# Designing a nanobody against a DUF3572 domain-containing protein

The target was a DUF3572 domain-containing protein from a Hyphomicrobiales bacterium.

Target sequence: MKVVNRLKVPRTKSGLNFQEAETVGAAGFSFLASEPEYFSRFASITGIDLSDVAETAGTREFLGGVLEYLMNDESLLLSFCQNNNFQPASVRSAQLILSGNNSEH

Starting nanobody (VHH), numbered sequentially along the chain: QVQLQESGGGLVQPGGSLRLSCAASGTTFNLPLMGWYRQAPGKERELVASILNGGYINYAESVEGRFTISRDNVKNTLYLQMNSLKPEDTAMYYCRDFIYDSWGQGTQVTVSS

A model of the two together, with the target as the first chain:
Amino acid sequence: MKVVNRLKVPRTKSGLNFQEAETVGAAGFSFLASEPEYFSRFASITGIDLSDVAETAGTREFLGGVLEYLMNDESLLLSFCQNNNFQPASVRSAQLILSGNNSEH
Amino acid sequence: QVQLQESGGGLVQPGGSLRLSCAASGTTFNLPLMGWYRQAPGKERELVASILNGGYINYAESVEGRFTISRDNVKNTLYLQMNSLKPEDTAMYYCRDFIYDSWGQGTQVTVSS
């Protein structure tokens, strides 16, 4: 399996930036949304209505929630990481960046 | 950065049909949520329809039953089939990616006899 260069996340600096974290979050959402069973379970557990997704899907809170959900299921997380050539540590870093922005309010 | 390009607009008589296309580029995964908006002169831009990459769909009440949103995840292309067109459907139609908040340039639809 080739490394997927499409989500070039820098590893030489002191961490991911917000754009990189948002991209990891967007890939996570795409992974959940591509499989009806995955998305149905995610929506049920988080209480998200499909009409609300259109208004919230680009927010850092939503994308952070997607990654947090994936991280709570090791098998699902590993599938996501394999499909997108991420390391689980990169997913954790992205989730922290997306959620850490809320502490400044 | 995501780029969106609409096509398929034009002039059509009431009761006619048009199919809009929106080609997406600049991403390596299927955009999870995309949609069509429209803006008539002097009005606010309004959501027409949205679709998840797995196929869940929402429609505005004004178009339900007449319009069909779909997507081709292999071609990374979003479609809007518009049937039974009315003069009230006259607007600039925009493709949107909800994640990166990317918009196309728009394609004009004019329904007039």
């Amino acid at each position: 399996m080739k490394v997927v260069n499409r989500l070039k996340v820098p590893r030489t600096k002191s961490g991911l930036n917000f754009q990189e974290a948002e991209t990891v979050g967007a890939a996570g959402f795409s992974f959940l949304a591509s499989e009806p069973e995955y998305f149905s379970r995610f929506a049920s557990i988080t209480g998200i209505d499909l009409s609300d997704v259109a208004e919230t899907a680009g927010t850092r809170e939503f994308l952070g929630g997607v990654l947090e959900y994936l991280m709570n299921d090791e098998s699902l997380l590993l599938s996501f990481c394999q499909n997108n050539n991420f390391q689980p540590a990169s997913v954790r870093s992205a989730q922290l960046i997306l959620s850490g922005n809320n502490s400044e309010h | 950065q995501v780029q969106l390009q609409e096509s398929g607009g034009g002039l059509v008589q009431p009761g006619g049909s048009l199919r809009l296309s929106c080609a997406a580029s600049g991403t390596t995964f299927n955009l999870p949520l995309m949609g069509w908006y429209r803006q008539a002169p002097g009005k606010e831009r309004e959501l027409v329809a949205s679709i998840l990459n797995g196929g869940y769909i929402n429609y505005a009440e004004s178009v339900e039953g007449r319009f069909t949103i779909s997507r081709d995840n292999v071609k990374n292309t979003l479609y809007l089939q518009m049937n039974s067109l009315k003069p009230e459907d006259t607007a600039m139609y925009y493709c949107r990616d909800f994640i990166y908040d990317s918009w196309g340039q728009g394609t004009q639809v004019t329904v007039s006899s």

All structures and binding outcomes here were computed, with no measured affinities behind them.

## Mutant 1: T28K

The T28K variant was predicted to bind far less strongly than the starting design. Thr28, in the binder's CDR1, had made no lasting contact with the target, yet with lysine there the complex could not be modelled reliably. A long, positively charged side chain may have been hard to accommodate at the edge of the interface, but the contacts did not explain the loss. The starting design remained the current lead.

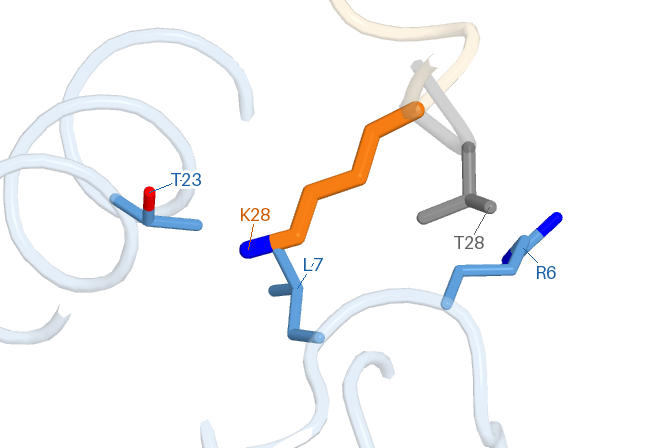
T28K overlaid on the earlier pose near target Arg6, Leu7 and Thr23, with the old side chain in gray, the new one in orange and target residues in blue. The close-ups each come from a single predicted structure, whose polar contacts are dashed; a bond that most other predictions lack is treated as absent in the text.

## Mutant 2: P32W and I99S

The binder bearing P32W and I99S was predicted to stick to the target far worse than the current lead. Pro32 in CDR1 had rested against target Phe29 and Ser30, and Ile99 in CDR3 against target Ala26, Phe29 and Ala57. The mutant had no dependable pose.

Both mutations disturbed the surroundings of the same target phenylalanine. Tryptophan may have crowded it, while serine offered much less nonpolar surface than isoleucine. Their effects could not be separated, and neither was kept.

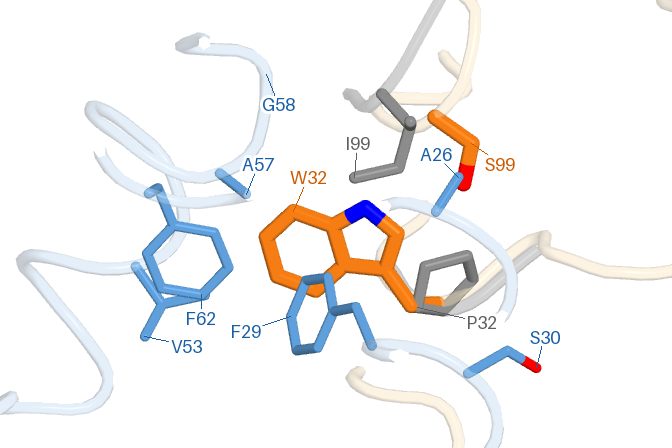
P32W and I99S overlaid on the earlier pose, with target residues including Ala26, Phe29, Ser30 and Ala57.

## Mutant 3: P32Y and Y100S

The sequence containing P32Y and Y100S was predicted to bind the target much more loosely. Tyrosine replaced the compact proline lying on target Phe29 and Ser30, while serine replaced a CDR3 tyrosine that had only grazed target Thr23 and Ala26. No trustworthy binding arrangement emerged. The closer contact of Pro32 made its replacement the likelier cause, although this pair alone could not establish that. Both mutations were dropped.

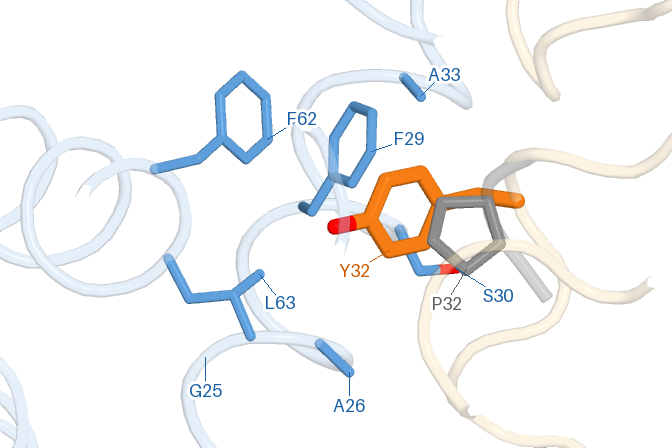
P32Y overlaid on the earlier pose, with target residues including Ala26, Phe29, Ser30 and Ala33.

## Mutant 4: Y100F

With Y100F applied, predicted binding to the target was enhanced. Where Tyr100 had just brushed target Thr23 and Ala26, Phe100 packed against Ala26. The binder's own Phe29, in CDR1, also gained contact with target Thr23.

Phenylalanine is tyrosine without the hydroxyl, a group that is costly to bury unless it finds a hydrogen-bond partner. Removing it may have let the ring settle onto the alanine's methyl group on the target helix. This mutant became the current lead.

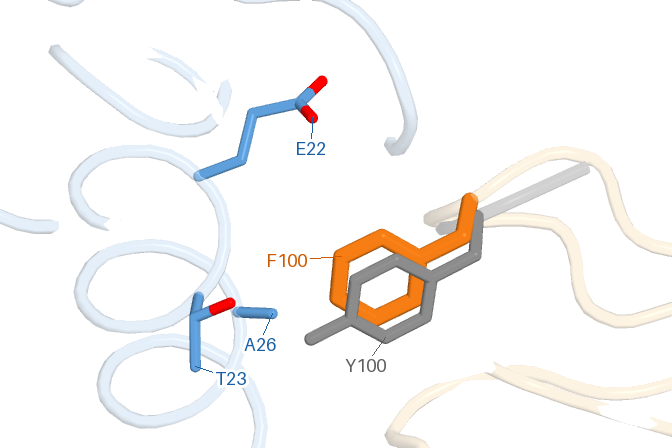
Y100F beside target Glu22, Thr23 and Ala26.

## Mutant 5: F98E

Carrying F98E, the binder was expected to bind worse than the current lead. Phe98 in CDR3 had covered target Ala54, whereas Glu98 made only glancing contact with Ala54 and Gly58. Neither target residue has a side chain that can pair with a carboxylate, so the mutation probably gave up hydrophobic packing for nothing in return. Phe98 was retained.

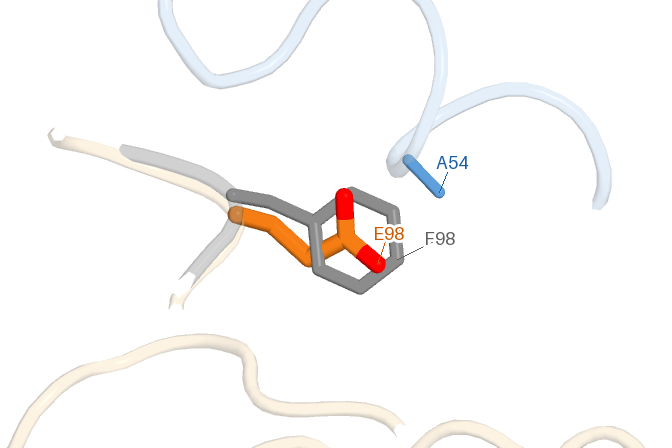
F98E beside target Ala54.

## Mutant 6: I99V

The I99V variant was predicted to bind more strongly than the current lead. In that lead, Ile99 had touched target Ala26, Phe29, Ala57 and Leu63. Val99 gave up Ala57 but kept the rest of this nonpolar patch. Elsewhere, binder Leu33 in CDR1 reached target Phe29, and binder Asn53 in CDR2 gained a hydrogen bond to the backbone of target Ser34.

Valine keeps isoleucine's branch at the beta carbon but is one carbon smaller. The reduced bulk may have allowed the neighboring loops to seat better. I99V joined Y100F in the current lead.

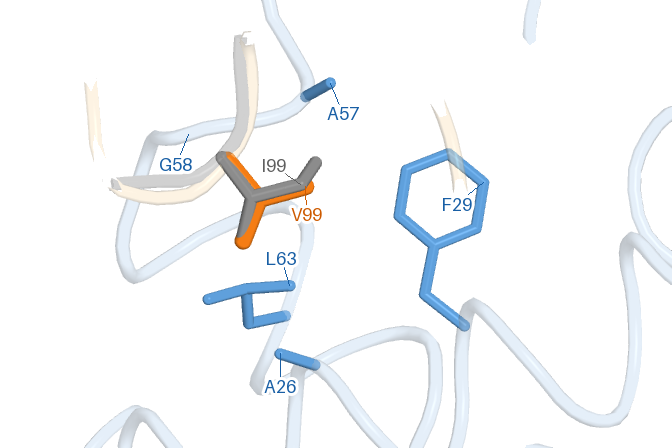
I99V among target Ala26, Phe29, Ala57, Gly58 and Leu63.

## Mutant 7: G55D

The binder bearing G55D was predicted to stick to the target about as well as the current lead. Gly55 in CDR2 had no persistent target contact, and Asp55 only skimmed target Pro36.

The surroundings changed more. Binder Asn53 exchanged its hydrogen bonds to target Ser30 for one to the backbone of Ala33. Binder Leu52 lost target Ala33, while binder Phe29 gained target Ser30. These gains and losses apparently balanced, and the mutation was not adopted.

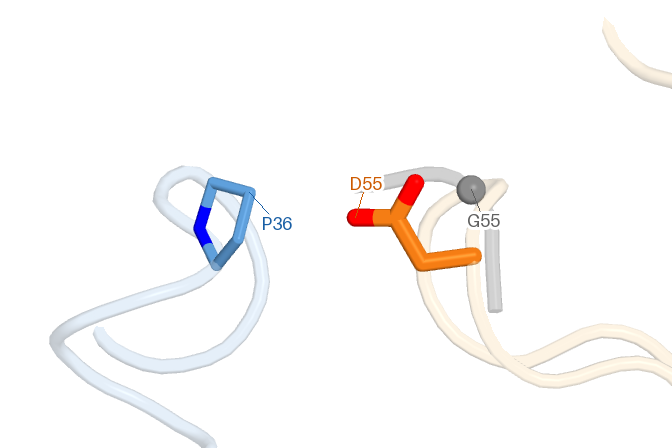
G55D near target Pro36.

## Mutant 8: P32Y

The sequence containing P32Y was computed to bind the target much more loosely than the current lead. Pro32 had sat on target Phe29 and Ser30, and with tyrosine in its place no convincing complex formed in the model.

This time the mutation stood alone, so it was sufficient for the loss, and it could account for mutant 3 as well. Proline is small and restricts the backbone. A large aromatic residue here may have crowded the target helix, altered the shape of CDR1, or both. Pro32 stayed.

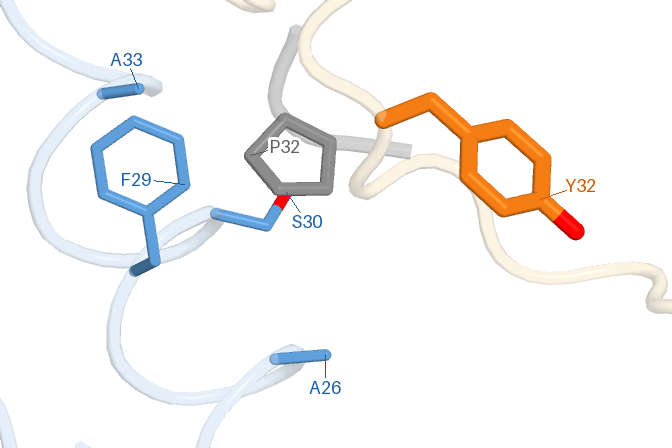
P32Y beside target Ala26, Phe29, Ser30 and Ala33.

## Mutant 9: L52V

With L52V applied, modelled binding to the target was reduced. Leu52 in CDR2 had spanned target Phe29, Ala33 and Phe39, but Val52 reached only Phe39. Binder Leu33 also lost target Ala54, and binder Asn53 lost its hydrogen bonds to target Ser30, although binder Phe29 gained contact with that serine.

Valine was probably too short to fill the space between the two target phenylalanines. The same shrinking to valine that had suited position 99 thus seemed to cost useful packing here. The current lead kept its leucine.

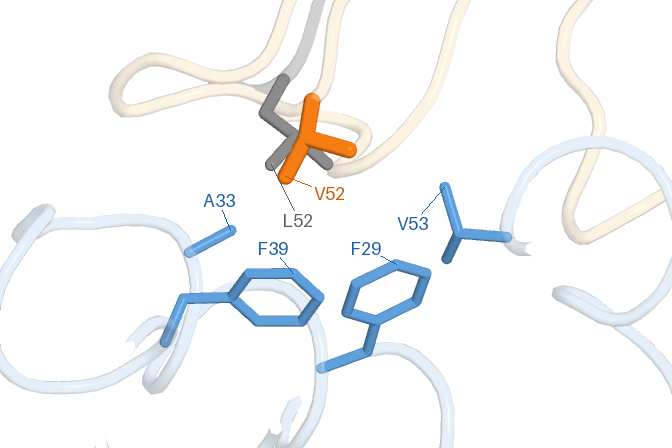
L52V among target Phe29, Ala33, Phe39 and Val53.

## Mutant 10: G54S

Carrying G54S, the binder was expected to bind worse than the current lead. Gly54 in CDR2 had formed a backbone-to-backbone hydrogen bond with target Ala33. Ser54 preserved it, added another hydrogen bond to the Ala33 backbone, and touched target Pro36. However, binder Leu52 lost its packing on target Ala33, and binder Asn53 lost its packing on Ser34.

The serine may have made its new contacts at the expense of its neighbors' fit. An added hydrogen bond did not guarantee a better design, and G54S was set aside.

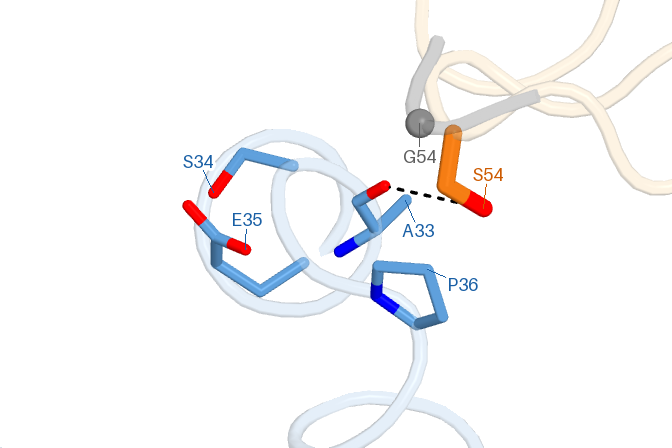
G54S beside target Ala33, Ser34, Glu35 and Pro36.

## Mutant 11: V99N

The V99N variant was computed to bind far less strongly. Val99 had nestled against target Ala26, Phe29 and Leu63. The mutant was modelled in a different pose, where Asn99 hydrogen-bonded to Ser90 and to the backbones of Asn85 and Gln87, and lay against Phe86 and Gln87, all on the target.

A polar amide was likely a poor match for the original hydrophobic patch. The new hydrogen bonds belonged to a less favorable arrangement and were no sign of progress. Val99 was kept.

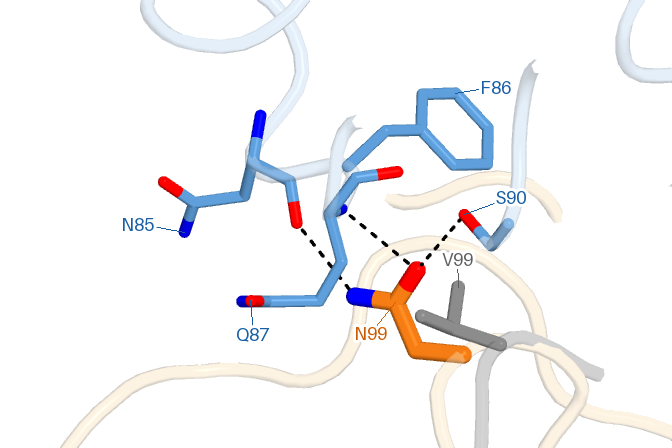
V99N near target Asn85, Phe86, Gln87 and Ser90, with the old binder overlaid on the new pose.

## Mutant 12: F29Y

The binder bearing F29Y was predicted to stick to the target far worse than the current lead. Binder Phe29 had lain across target Ala26 and Ala27, while Tyr29 held only Ala26. The losses extended to CDR3, where Val99 parted from target Leu63 and Phe100 from target Glu22.

The added hydroxyl may have found neither room nor a partner, shifting the binder on the helix. This echoed position 100, where phenylalanine had also been preferred to tyrosine. The mutation was discarded.

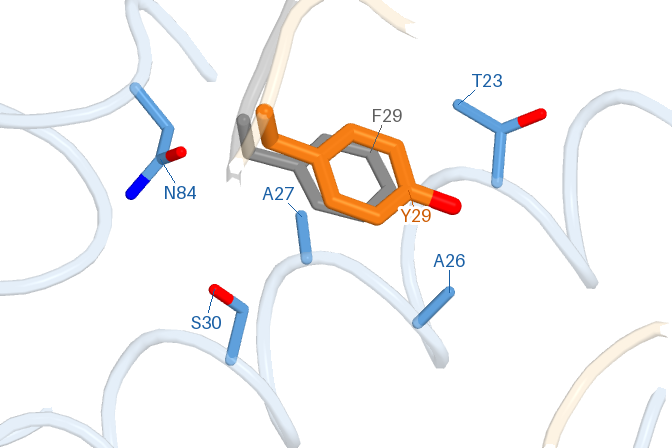
F29Y near target Thr23, Ala26, Ala27, Ser30 and Asn84.

## Mutant 13: F29Q

The sequence containing F29Q was predicted to bind the target much more loosely. In place of the ring's packing on target Ala26 and Ala27, Gln29 made only faint contact with those residues and Thr23. Binder Phe100 again lost target Glu22.

Together with F29Y, this suggested that the alanine surface called for a flat, wholly nonpolar side chain. Tyrosine supplied the ring but added polarity, and glutamine was both polar and flexible. The current lead was unchanged.

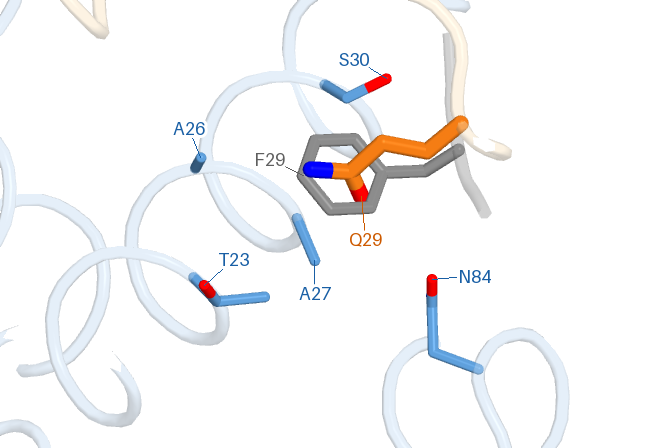
F29Q near target Thr23, Ala26, Ala27, Ser30 and Asn84.

## Mutant 14: G54E and G55D

With G54E and G55D applied, computed binding to the target was enhanced. Position 54 gave up its backbone hydrogen bond to target Ala33, and both Glu54 and the previously uninvolved position 55 packed against target Pro36. Binder Asn53 also moved its packing from target Ala33 to Pro36, and traded its hydrogen bonds to Ser30 for one to the Ala33 backbone. Binder Phe29 gained target Ser30.

No salt bridge appeared, so the benefit may have come from CDR2 resettling around the proline ring. G55D alone had made little difference, but G54E was never tested alone, so its own effect could not be distinguished from cooperation between the two. Both were carried into the current lead.

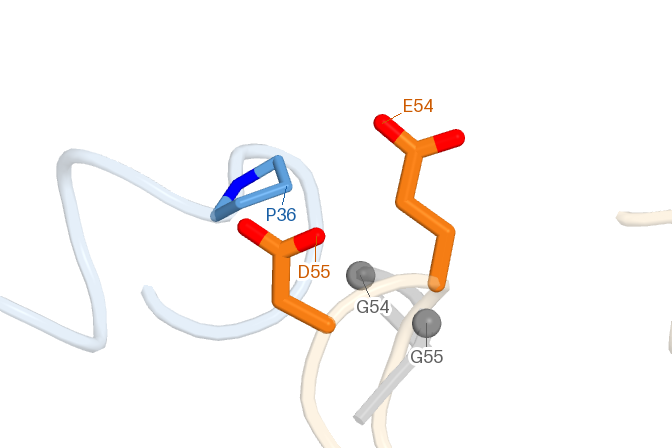
G54E and G55D beside target Pro36, with the old binder overlaid on the new pose.

## Mutant 15: V99T

Carrying V99T, the binder was expected to bind much like the current lead. Val99 had been touching target Phe29 and Leu63, whereas Thr99 rested on Ala26.

Threonine has nearly the shape of valine, with a hydroxyl in place of one methyl. Its tolerance, set against the result for asparagine, suggested that a compact, beta-branched shape mattered more here than being entirely nonpolar. With no clear gain, valine stayed.

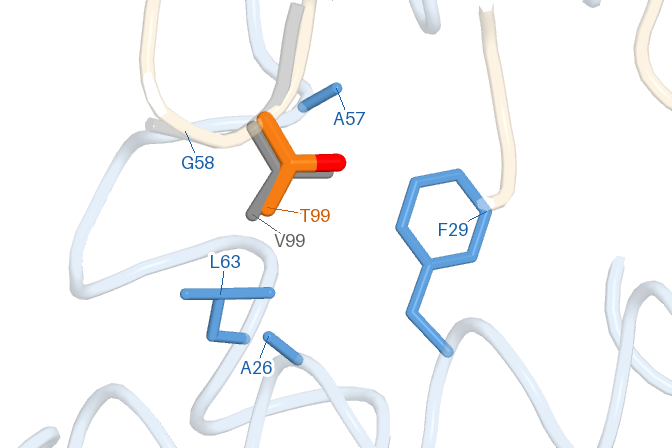
V99T among target Ala26, Phe29, Ala57, Gly58 and Leu63.

## Mutant 16: Y56W

The Y56W variant was predicted to bind about as strongly as the current lead. Tyr56 in CDR2 had packed against target Phe39, Ser40 and Leu50. Trp56 kept Phe39 and Leu50, lost Ser40, and extended to Ala43 and Asp49. The site seemed open enough for either aromatic ring, but the wider reach brought no evident advantage, and Tyr56 was retained.

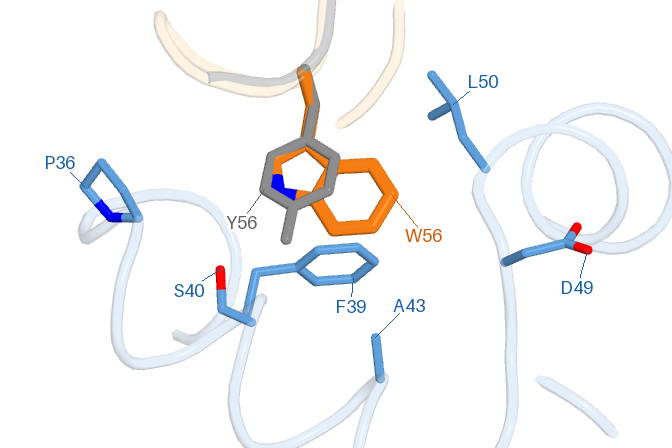
Y56W among target Pro36, Phe39, Ser40, Ala43, Asp49 and Leu50.

## What the target wants from a binder

The best design overall was mutant 14, which combined G54E, G55D, I99V and Y100F. It had a confidently modelled interface and was predicted to bind far better than the starting nanobody.

Final sequence: QVQLQESGGGLVQPGGSLRLSCAASGTTFNLPLMGWYRQAPGKERELVASILNEDYINYAESVEGRFTISRDNVKNTLYLQMNSLKPEDTAMYYCRDFVFDSWGQGTQVTVSS

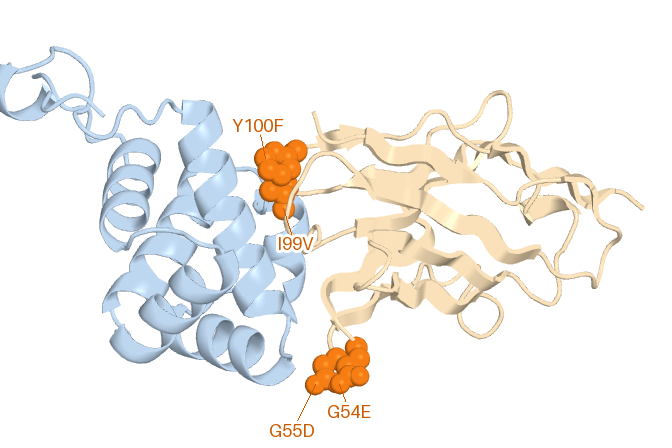
The final complex, with the target in pale blue, the binder in pale orange and the side chains that differ from the start as orange spheres.

The predictions favored close, mostly nonpolar packing on the target's helices. Binder Pro32, Leu33, Leu52 and Val99 surrounded target Phe29, and size mattered where it was tested. Position 32 favored compact proline, position 52 the reach of leucine, and position 99 a small beta-branched residue, either valine or threonine. Leu33 was never varied.

Exposed target alanines were best matched by phenylalanine, with binder Phe29 on Ala26 and Ala27, Phe100 on Ala26, and Phe98 on Ala54. Binder position 56 accepted tyrosine or tryptophan against target Phe39 and Leu50. Charged residues were favored as the Glu54 and Asp55 pair beside target Pro36, while binder Asn30 and Asn53 supplied hydrogen bonds to target Ser30 and Ala33.

The predictions argued most strongly against lysine at binder position 28, large aromatics at 32, polar groups at 29 and asparagine at 99. They also disfavored glutamate at 98, valine at 52 and a lone serine substitution at 54. Throughout, a snug fit of the loops was a better guide to predicted binding than extra hydrogen bonds or larger side chains.